# Side-chain preferences of a minibinder against a Bacteroidota nuclear pore complex subunit

The target, a Bacteroidota protein annotated as a nuclear pore complex subunit and possibly shown as a single domain, has the sequence: MEGLELNALKISGNSYRPEVDFNPQTGDLIISGRSILENSPKFYDPIMDWFKAYAHRPAEKTRFHIKLDYFNTSSSKSLLNIIEILDEMHQSGKHIEILWYYSDEDMEELGEDYSHMIDIPFSFLKLN

The starting binder has 63 residues: QKRSKRASIIRLDLYEEKLIKFAEAKGNKEVTEKDIKEFFEELTKRFPEKREIYEELKEEFLQ

Modelled complex:
């Protein structure tokens, strides 16, 4: 019965688009790789719809893992919109946390910018 | 601390998006200088340790 209303979301990545692996039963949501998309809304809008559905019956604990090596400006706006859905869930009392992975100072600083725009607690994890 | 040109562009675009939403929530069709000042004042109240960064960003939008 758990997860029957909302299927896991899996999208294979490539050199331009990230890999997506969202498990609505465990609340482990992972986006990874590179997001260098000219038309980011085409890729991210279905993901936004998935998050809106997930928000109705989220897992007990949601851990959103952001492991993006690179993303462009249009992707950064799409990512903000996704994070704002999670922030609304968090403000309503749901258990949400974001794990931001980085390998350089630029990515670390961008994660800090996102963390200061919303109330969700971020954990920053340095990659070797 | 060295910031790449790409990261600087992304940062400005991120804050612009939030600024547009801030102005829209107040019923404004366009971002005004008053909106810019209020937005960064609110951020500085929440995160006073980031005041210097927010002053730099504010000046970028006021130009």

The site is largely helical. On the target, Leu80, Leu110, Tyr114 and Met117 form a nonpolar surface, bordered by acidic Glu84, Asp106, Glu109, Glu112 and Asp113 and by loops carrying Tyr70 and Asp119. The binder lays its first helix along this surface, while its second helix and the following loop approach target His116 and Asp119.

All structures and binding outcomes here are computed, and none comes from an assay. Each mutant is built from and compared with the reference, the best design up to that point. Mutations always refer to the binder.

## The first helix and its flanking contacts

Once Ile10Leu and Arg11Lys are introduced, binding is expected to decrease. In the reference, Ile10 rests against target Phe71, Asn72, Thr73 and Leu110, and Arg11 forms a salt bridge with target Asp113. Both mutations preserve chemical class, so side-chain shape may matter, but the mutant cannot be placed reliably and the cause stays open.

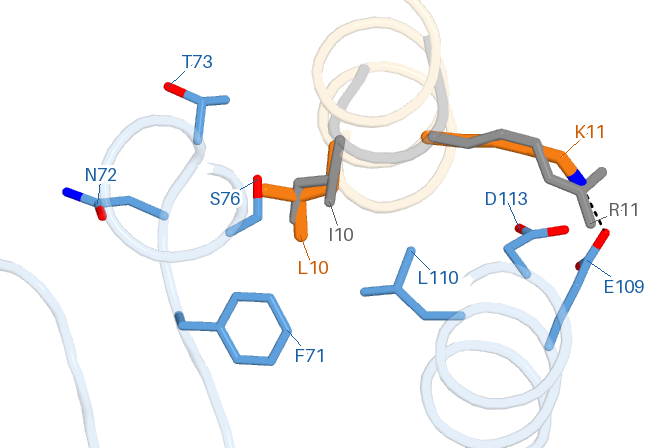
Ile10Leu and Arg11Lys near target Phe71, Thr73, Leu110 and Asp113, with old side chains gray, new ones orange and target residues blue. Throughout, dashed lines are the polar contacts of just the one model drawn; the text counts only contacts that most of the models share.

Ile9Tyr with Tyr15Arg is predicted to hurt binding severely. Ile9 only grazes target Thr73, whereas Tyr15 hydrogen-bonds to target Asp113 and lies against it and Met117. Arginine could pair with the acid but may replace the ring's packing poorly. No dependable model of the complex is available to test this.

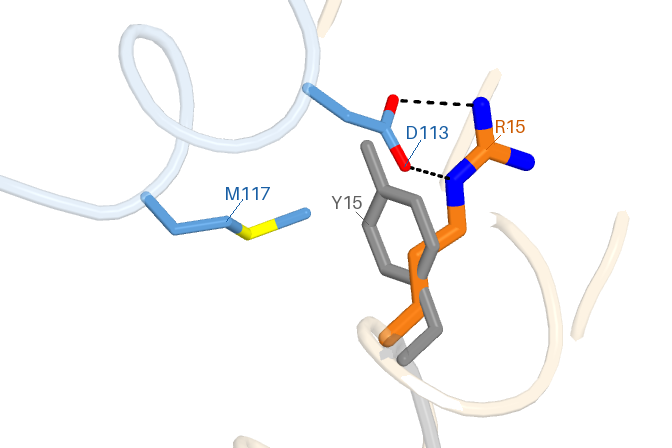
Tyr15Arg beside target Asp113 and Met117.

For Leu14Glu with Arg46His, predicted affinity is greatly diminished, and the binding mode is again uncertain. Leu14 sits among target Leu80, Tyr114 and Met117, where a carboxylate would probably be costly to bury. The second mutation removes the arginine that pairs with target Asp119, so either could contribute.

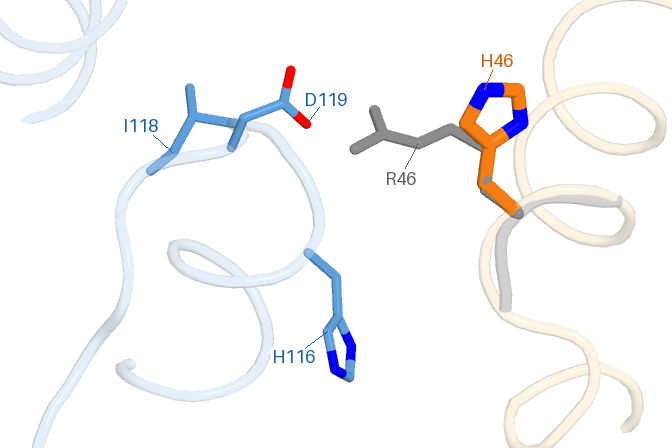
Arg46His near target His116, Ile118 and Asp119, with the mutant laid onto the reference pose.

With Arg3Ser and Leu14Ile, binding is expected to stay about level. In the binder's N-terminal loop, Ser3 exchanges a salt bridge with target Glu109 for a hydrogen bond to Asp106. Ile14 keeps target Tyr114 and Met117 and trades Leu80 for Ser76, while binder Lys18 also leaves Leu80. Retaining a hydrophobic residue at 14 plausibly limits the disturbance.

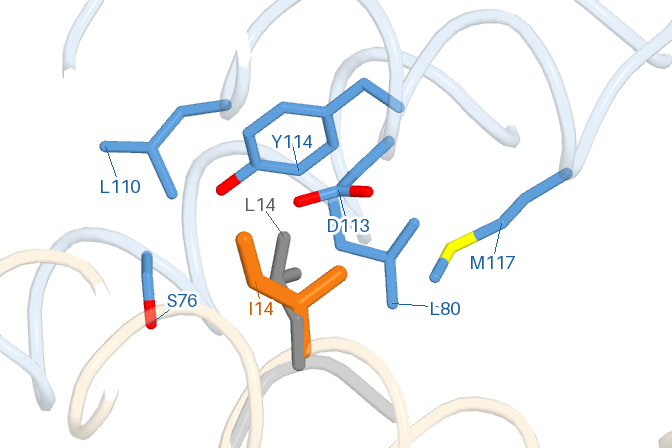
Leu14Ile among target Ser76, Leu80, Tyr114 and Met117.

Arg3Lys with Glu17Ser neither helps nor hurts predicted binding appreciably. Lys3 lacks the salt bridge and only brushes target Asp106 and Glu109. Ser17 scarcely reaches target Lys77 or Leu80, the residue against which Glu17 rests. Neither original contact appears essential.

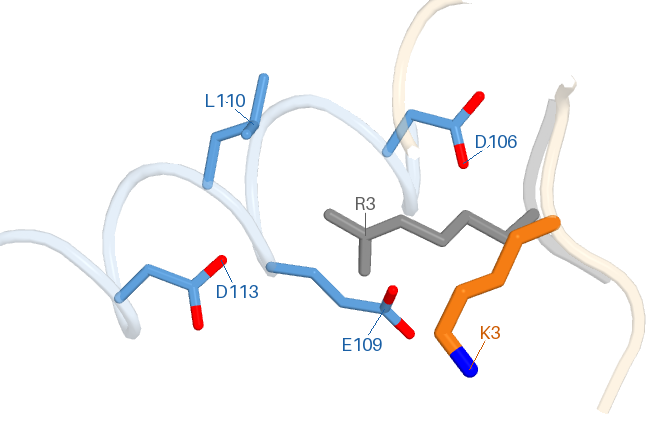
Arg3Lys near target Asp106 and Glu109.

For Glu17Met, predicted affinity improves, and this mutant becomes the reference. Met17 lies against target Lys77 as well as Leu80, and a flexible, nonpolar side chain probably suits the leucine and the lysine's hydrocarbon stem better than a carboxylate does. Elsewhere, binder Arg6 gains a salt bridge with target Asp106 and binder Leu14 reaches Ser76. Some contacts lapse, including the hydrogen bond from binder Tyr15 to target Asp113.

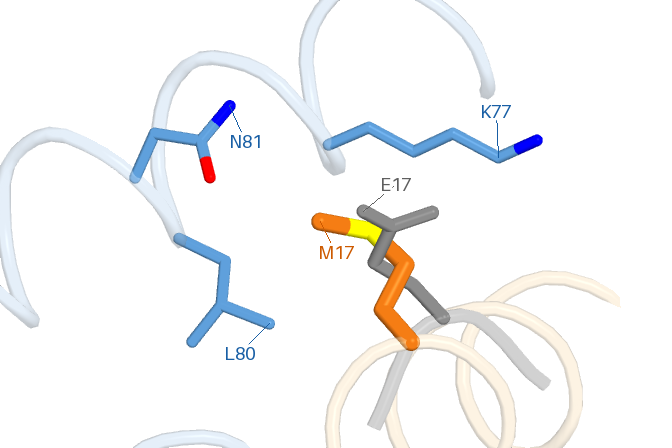
Glu17Met beside target Lys77, Leu80 and Asn81.

## The central surface and the acidic rim

When Leu14Ile is added alone, binding is expected to decrease. Leucine touches target Ser76, Leu80, Tyr114 and Met117, but isoleucine keeps only the latter pair, perhaps because it branches closer to the backbone. Binder Arg3 and Arg6 also lose their salt bridges with target Asp113 and Asp106, so the cost need not be local.

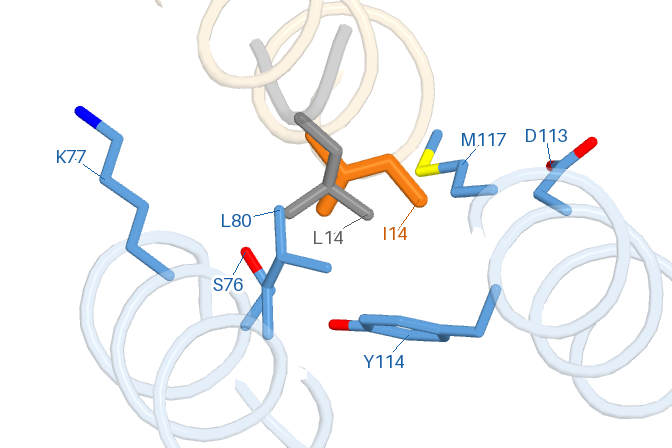
Leu14Ile among target Ser76, Leu80, Tyr114 and Met117.

Arg11Pro with Asp13Glu hurts predicted binding greatly. Pro11 gives up the salt bridge and nearly all contact with target Asp113, and proline is likely to distort the helix. Glu13 keeps the aspartate's contact with target Lys77, adds a salt bridge to it and reaches Thr73, which evidently does not compensate. Binder Ser4 and Arg6 lose contacts with target Asp106 and Tyr70, respectively.

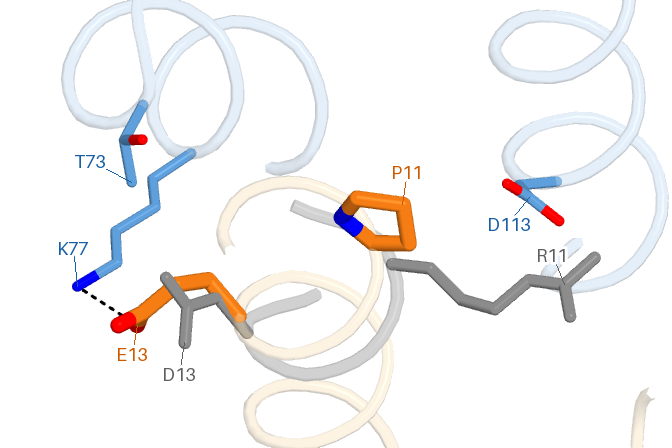
Arg11Pro and Asp13Glu near target Thr73, Lys77 and Asp113.

With Leu43His and Arg46Tyr in the second helix, predicted affinity is essentially retained. Position 43 only skims target His116 with either residue. Arg46 is marginal in this reference, grazing target Gln91 and Asp119, so the absence of a stable Tyr46 contact may cost little. The salt bridge from binder Arg11 to target Asp113 also disappears without an evident penalty.

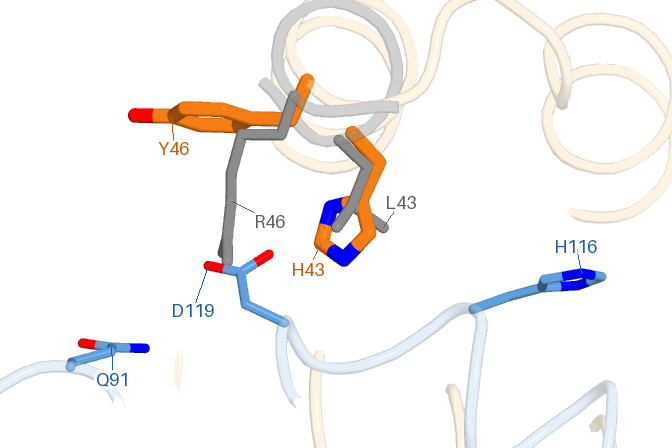
Leu43His and Arg46Tyr near target Gln91, His116 and Asp119.

Once Leu14Tyr and Lys18Tyr are combined, binding is expected to fall sharply. Tyr14 loses target Ser76 but keeps the other neighbors and hydrogen-bonds to the backbone of Asp113 and Tyr114. Tyr18 still touches target Met117, but replaces the salt bridge to Glu84 with a hydrogen bond and loses Leu80 and the bond to the Met117 backbone. Crowding by the rings or the lost charge could outweigh the new bonds.

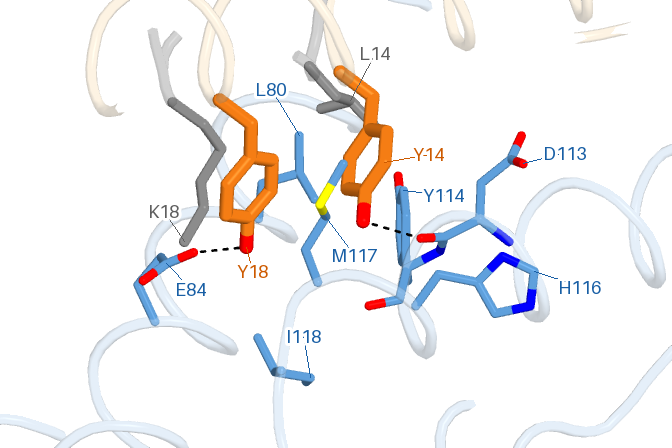
Leu14Tyr and Lys18Tyr near target Leu80, Glu84, Asp113, Tyr114 and Met117.

## The N-terminal end and the Tyr70 loop

Arg6Lys with Phe47Ile is predicted to hurt binding badly. Arg6 lies against target Tyr70, hydrogen-bonds to the Phe71 backbone and pairs with Asp106, whereas Lys6 makes only glancing contact with Tyr70 and Phe71. This suggests that the broad guanidinium group offers more than charge. Ile47, in the loop after the second helix, keeps the phenylalanine's contact with target Asp119, though its share of the loss is unknown.

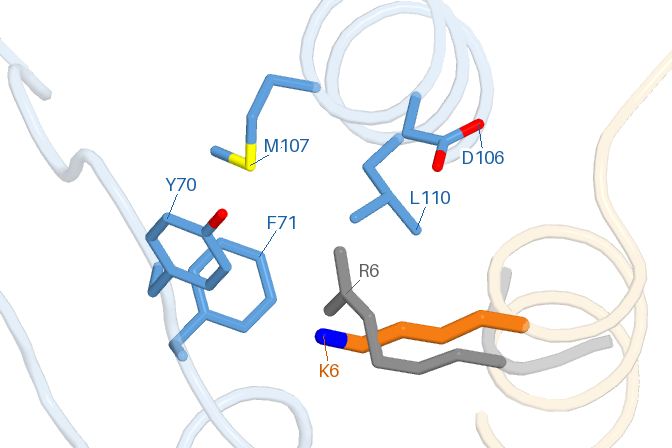
Arg6Lys near target Tyr70, Phe71 and Asp106.

For Arg6Leu with Arg11Met, predicted affinity is much diminished. Leu6 retains contact with target Tyr70 but none of the polar interactions, and Met11 scarcely meets target Asp113. Nonpolar side chains seem poorly matched to this acidic edge.

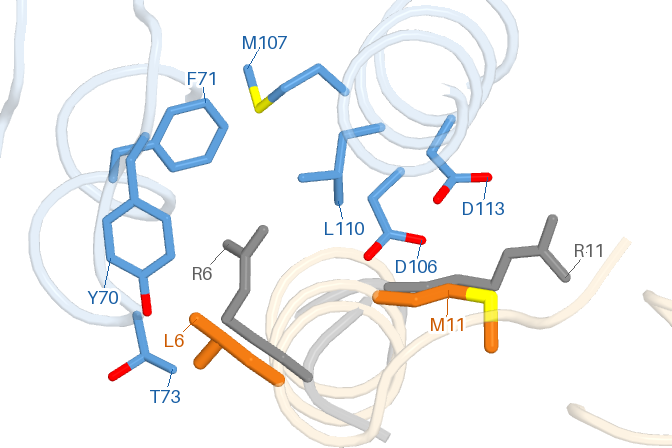
Arg6Leu and Arg11Met near target Tyr70, Phe71, Asp106 and Asp113.

With Arg3Lys and Phe47Leu, binding is expected to decrease. Arg3 pairs with target Asp113 in this reference, while Lys3 only skirts Asp106 and Glu109. Position 47 shifts from target Asp119 to His116, and binder Arg6 exchanges its Asp106 salt bridge for a hydrogen bond to Tyr70. The earlier tolerance of Arg3Lys casts suspicion on Phe47Leu, although the backgrounds differ.

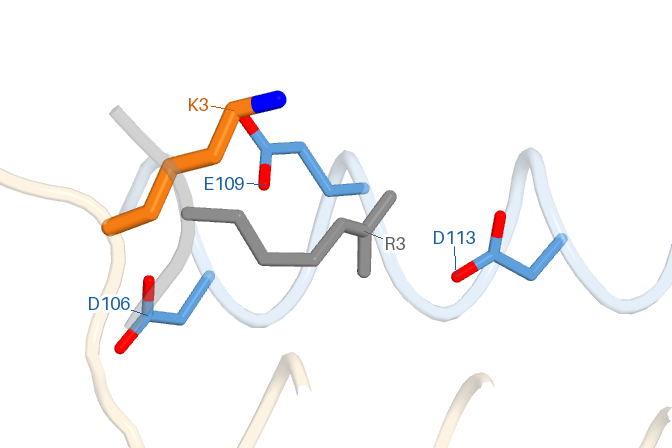
Arg3Lys near target Asp106, Glu109 and Asp113.

Arg3Glu with Arg11Gly hurts predicted binding heavily. Both arginines' salt bridges with target Asp113 vanish: Glu3 has no lasting contact and Gly11 hardly any. Binder Ser4 loses its bond to target Asp106, and Arg6 loses its hold on Tyr70 and Phe71. Charge repulsion and a helix loosened by glycine are both plausible causes.

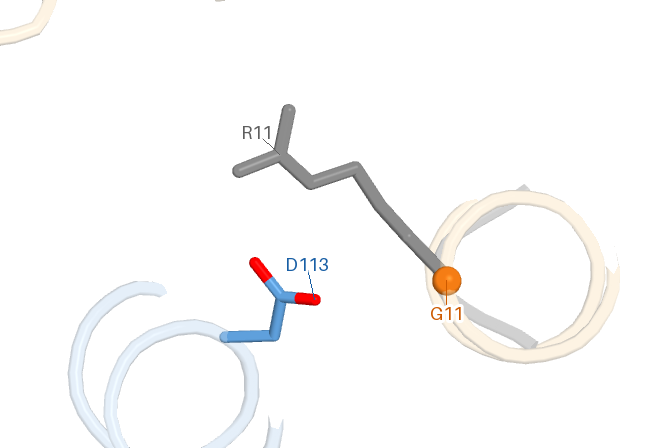
Arg11Gly opposite target Asp113.

## Around target Thr73, Met117 and His116

For Asp13Thr with Tyr54Phe, predicted affinity improves, and both mutations pass into the new reference. Thr13 keeps contact with target Lys77 and adds Thr73. In the third helix, Phe54 rests against target His116 instead of hydrogen-bonding to its backbone. Closer nonpolar contact may explain the gain, but neither mutation is tested alone. Binder Ala7 and Ile10 regain target Asp106 and Phe71, and Arg6 bonds to Tyr70, while the salt bridges from Arg3 to Asp113 and Arg6 to Asp106 are lost.

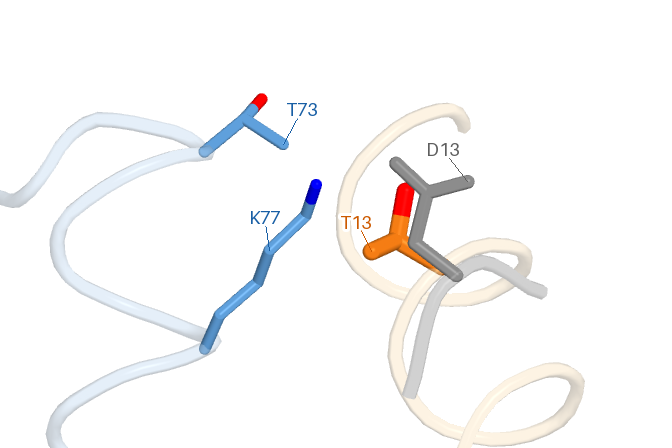
Asp13Thr beside target Thr73 and Lys77.

When Leu14Ile is introduced on this background, binding is expected to stay about level. Isoleucine again keeps target Tyr114 and Met117 while losing Ser76 and Leu80. The same local change accompanied a predicted loss earlier, so these contacts alone do not explain the outcome.

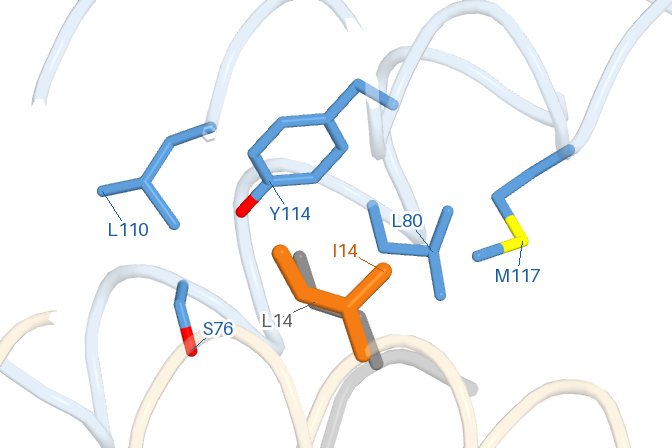
Leu14Ile among target Ser76, Leu80, Tyr114 and Met117.

Arg46His alone is predicted to hurt binding. In this reference, Arg46 hydrogen-bonds to the backbone of target His116 and Ile118 and forms a salt bridge with Asp119. The shorter, mostly neutral histidine makes no persistent contact. Arginine thus seems valuable when positioned to engage this loop, consistent with the tolerance of tyrosine when it was not.

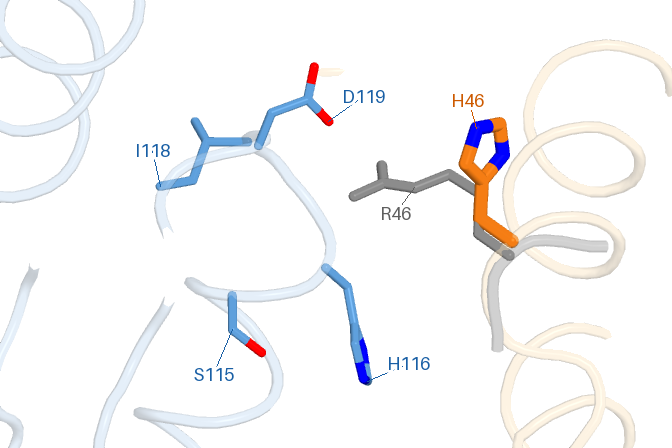
Arg46His near target His116, Ile118 and Asp119.

## What the target wants from a binder

The best design carries Asp13Thr, Glu17Met and Tyr54Phe. It is predicted to bind far better than the starting design, with a confidently modelled interface: QKRSKRASIIRLTLYEMKLIKFAEAKGNKEVTEKDIKEFFEELTKRFPEKREIFEELKEEFLQ

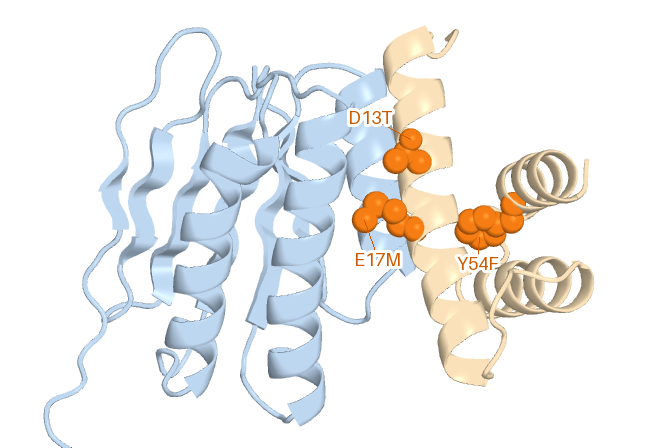
The final complex, with the target pale blue, the binder pale orange and side chains that differ from the start as orange spheres.

The predictions favor an aliphatic center on the binder's first helix. Ile10 covers target Phe71, Thr73 and Leu110, Leu14 meets Leu80, Tyr114 and Met117, and Met17 spans Lys77 and Leu80. Isoleucine at 14 is tolerated at best. Alongside these, the favored design places Thr13 against target Thr73 and Lys77, and surrounds target His116 with binder Tyr15, Leu43, Phe47 and Phe54.

At the rim, the predictions favor long, basic side chains on the binder: Arg6 at the target's Tyr70 loop, Arg11 at Asp113, Lys18 at Glu84 and Arg46 at Asp119. Position 3 appears more permissive, and individual salt bridges come and go without reliably tracking predicted affinity.

The predictions argue against charge or a large ring at 14, proline or glycine at 11, histidine at 46, and replacement of Arg6, Tyr15 or Phe47. Apart from Arg46His, these cautions rest on paired mutations and remain provisional for any single position.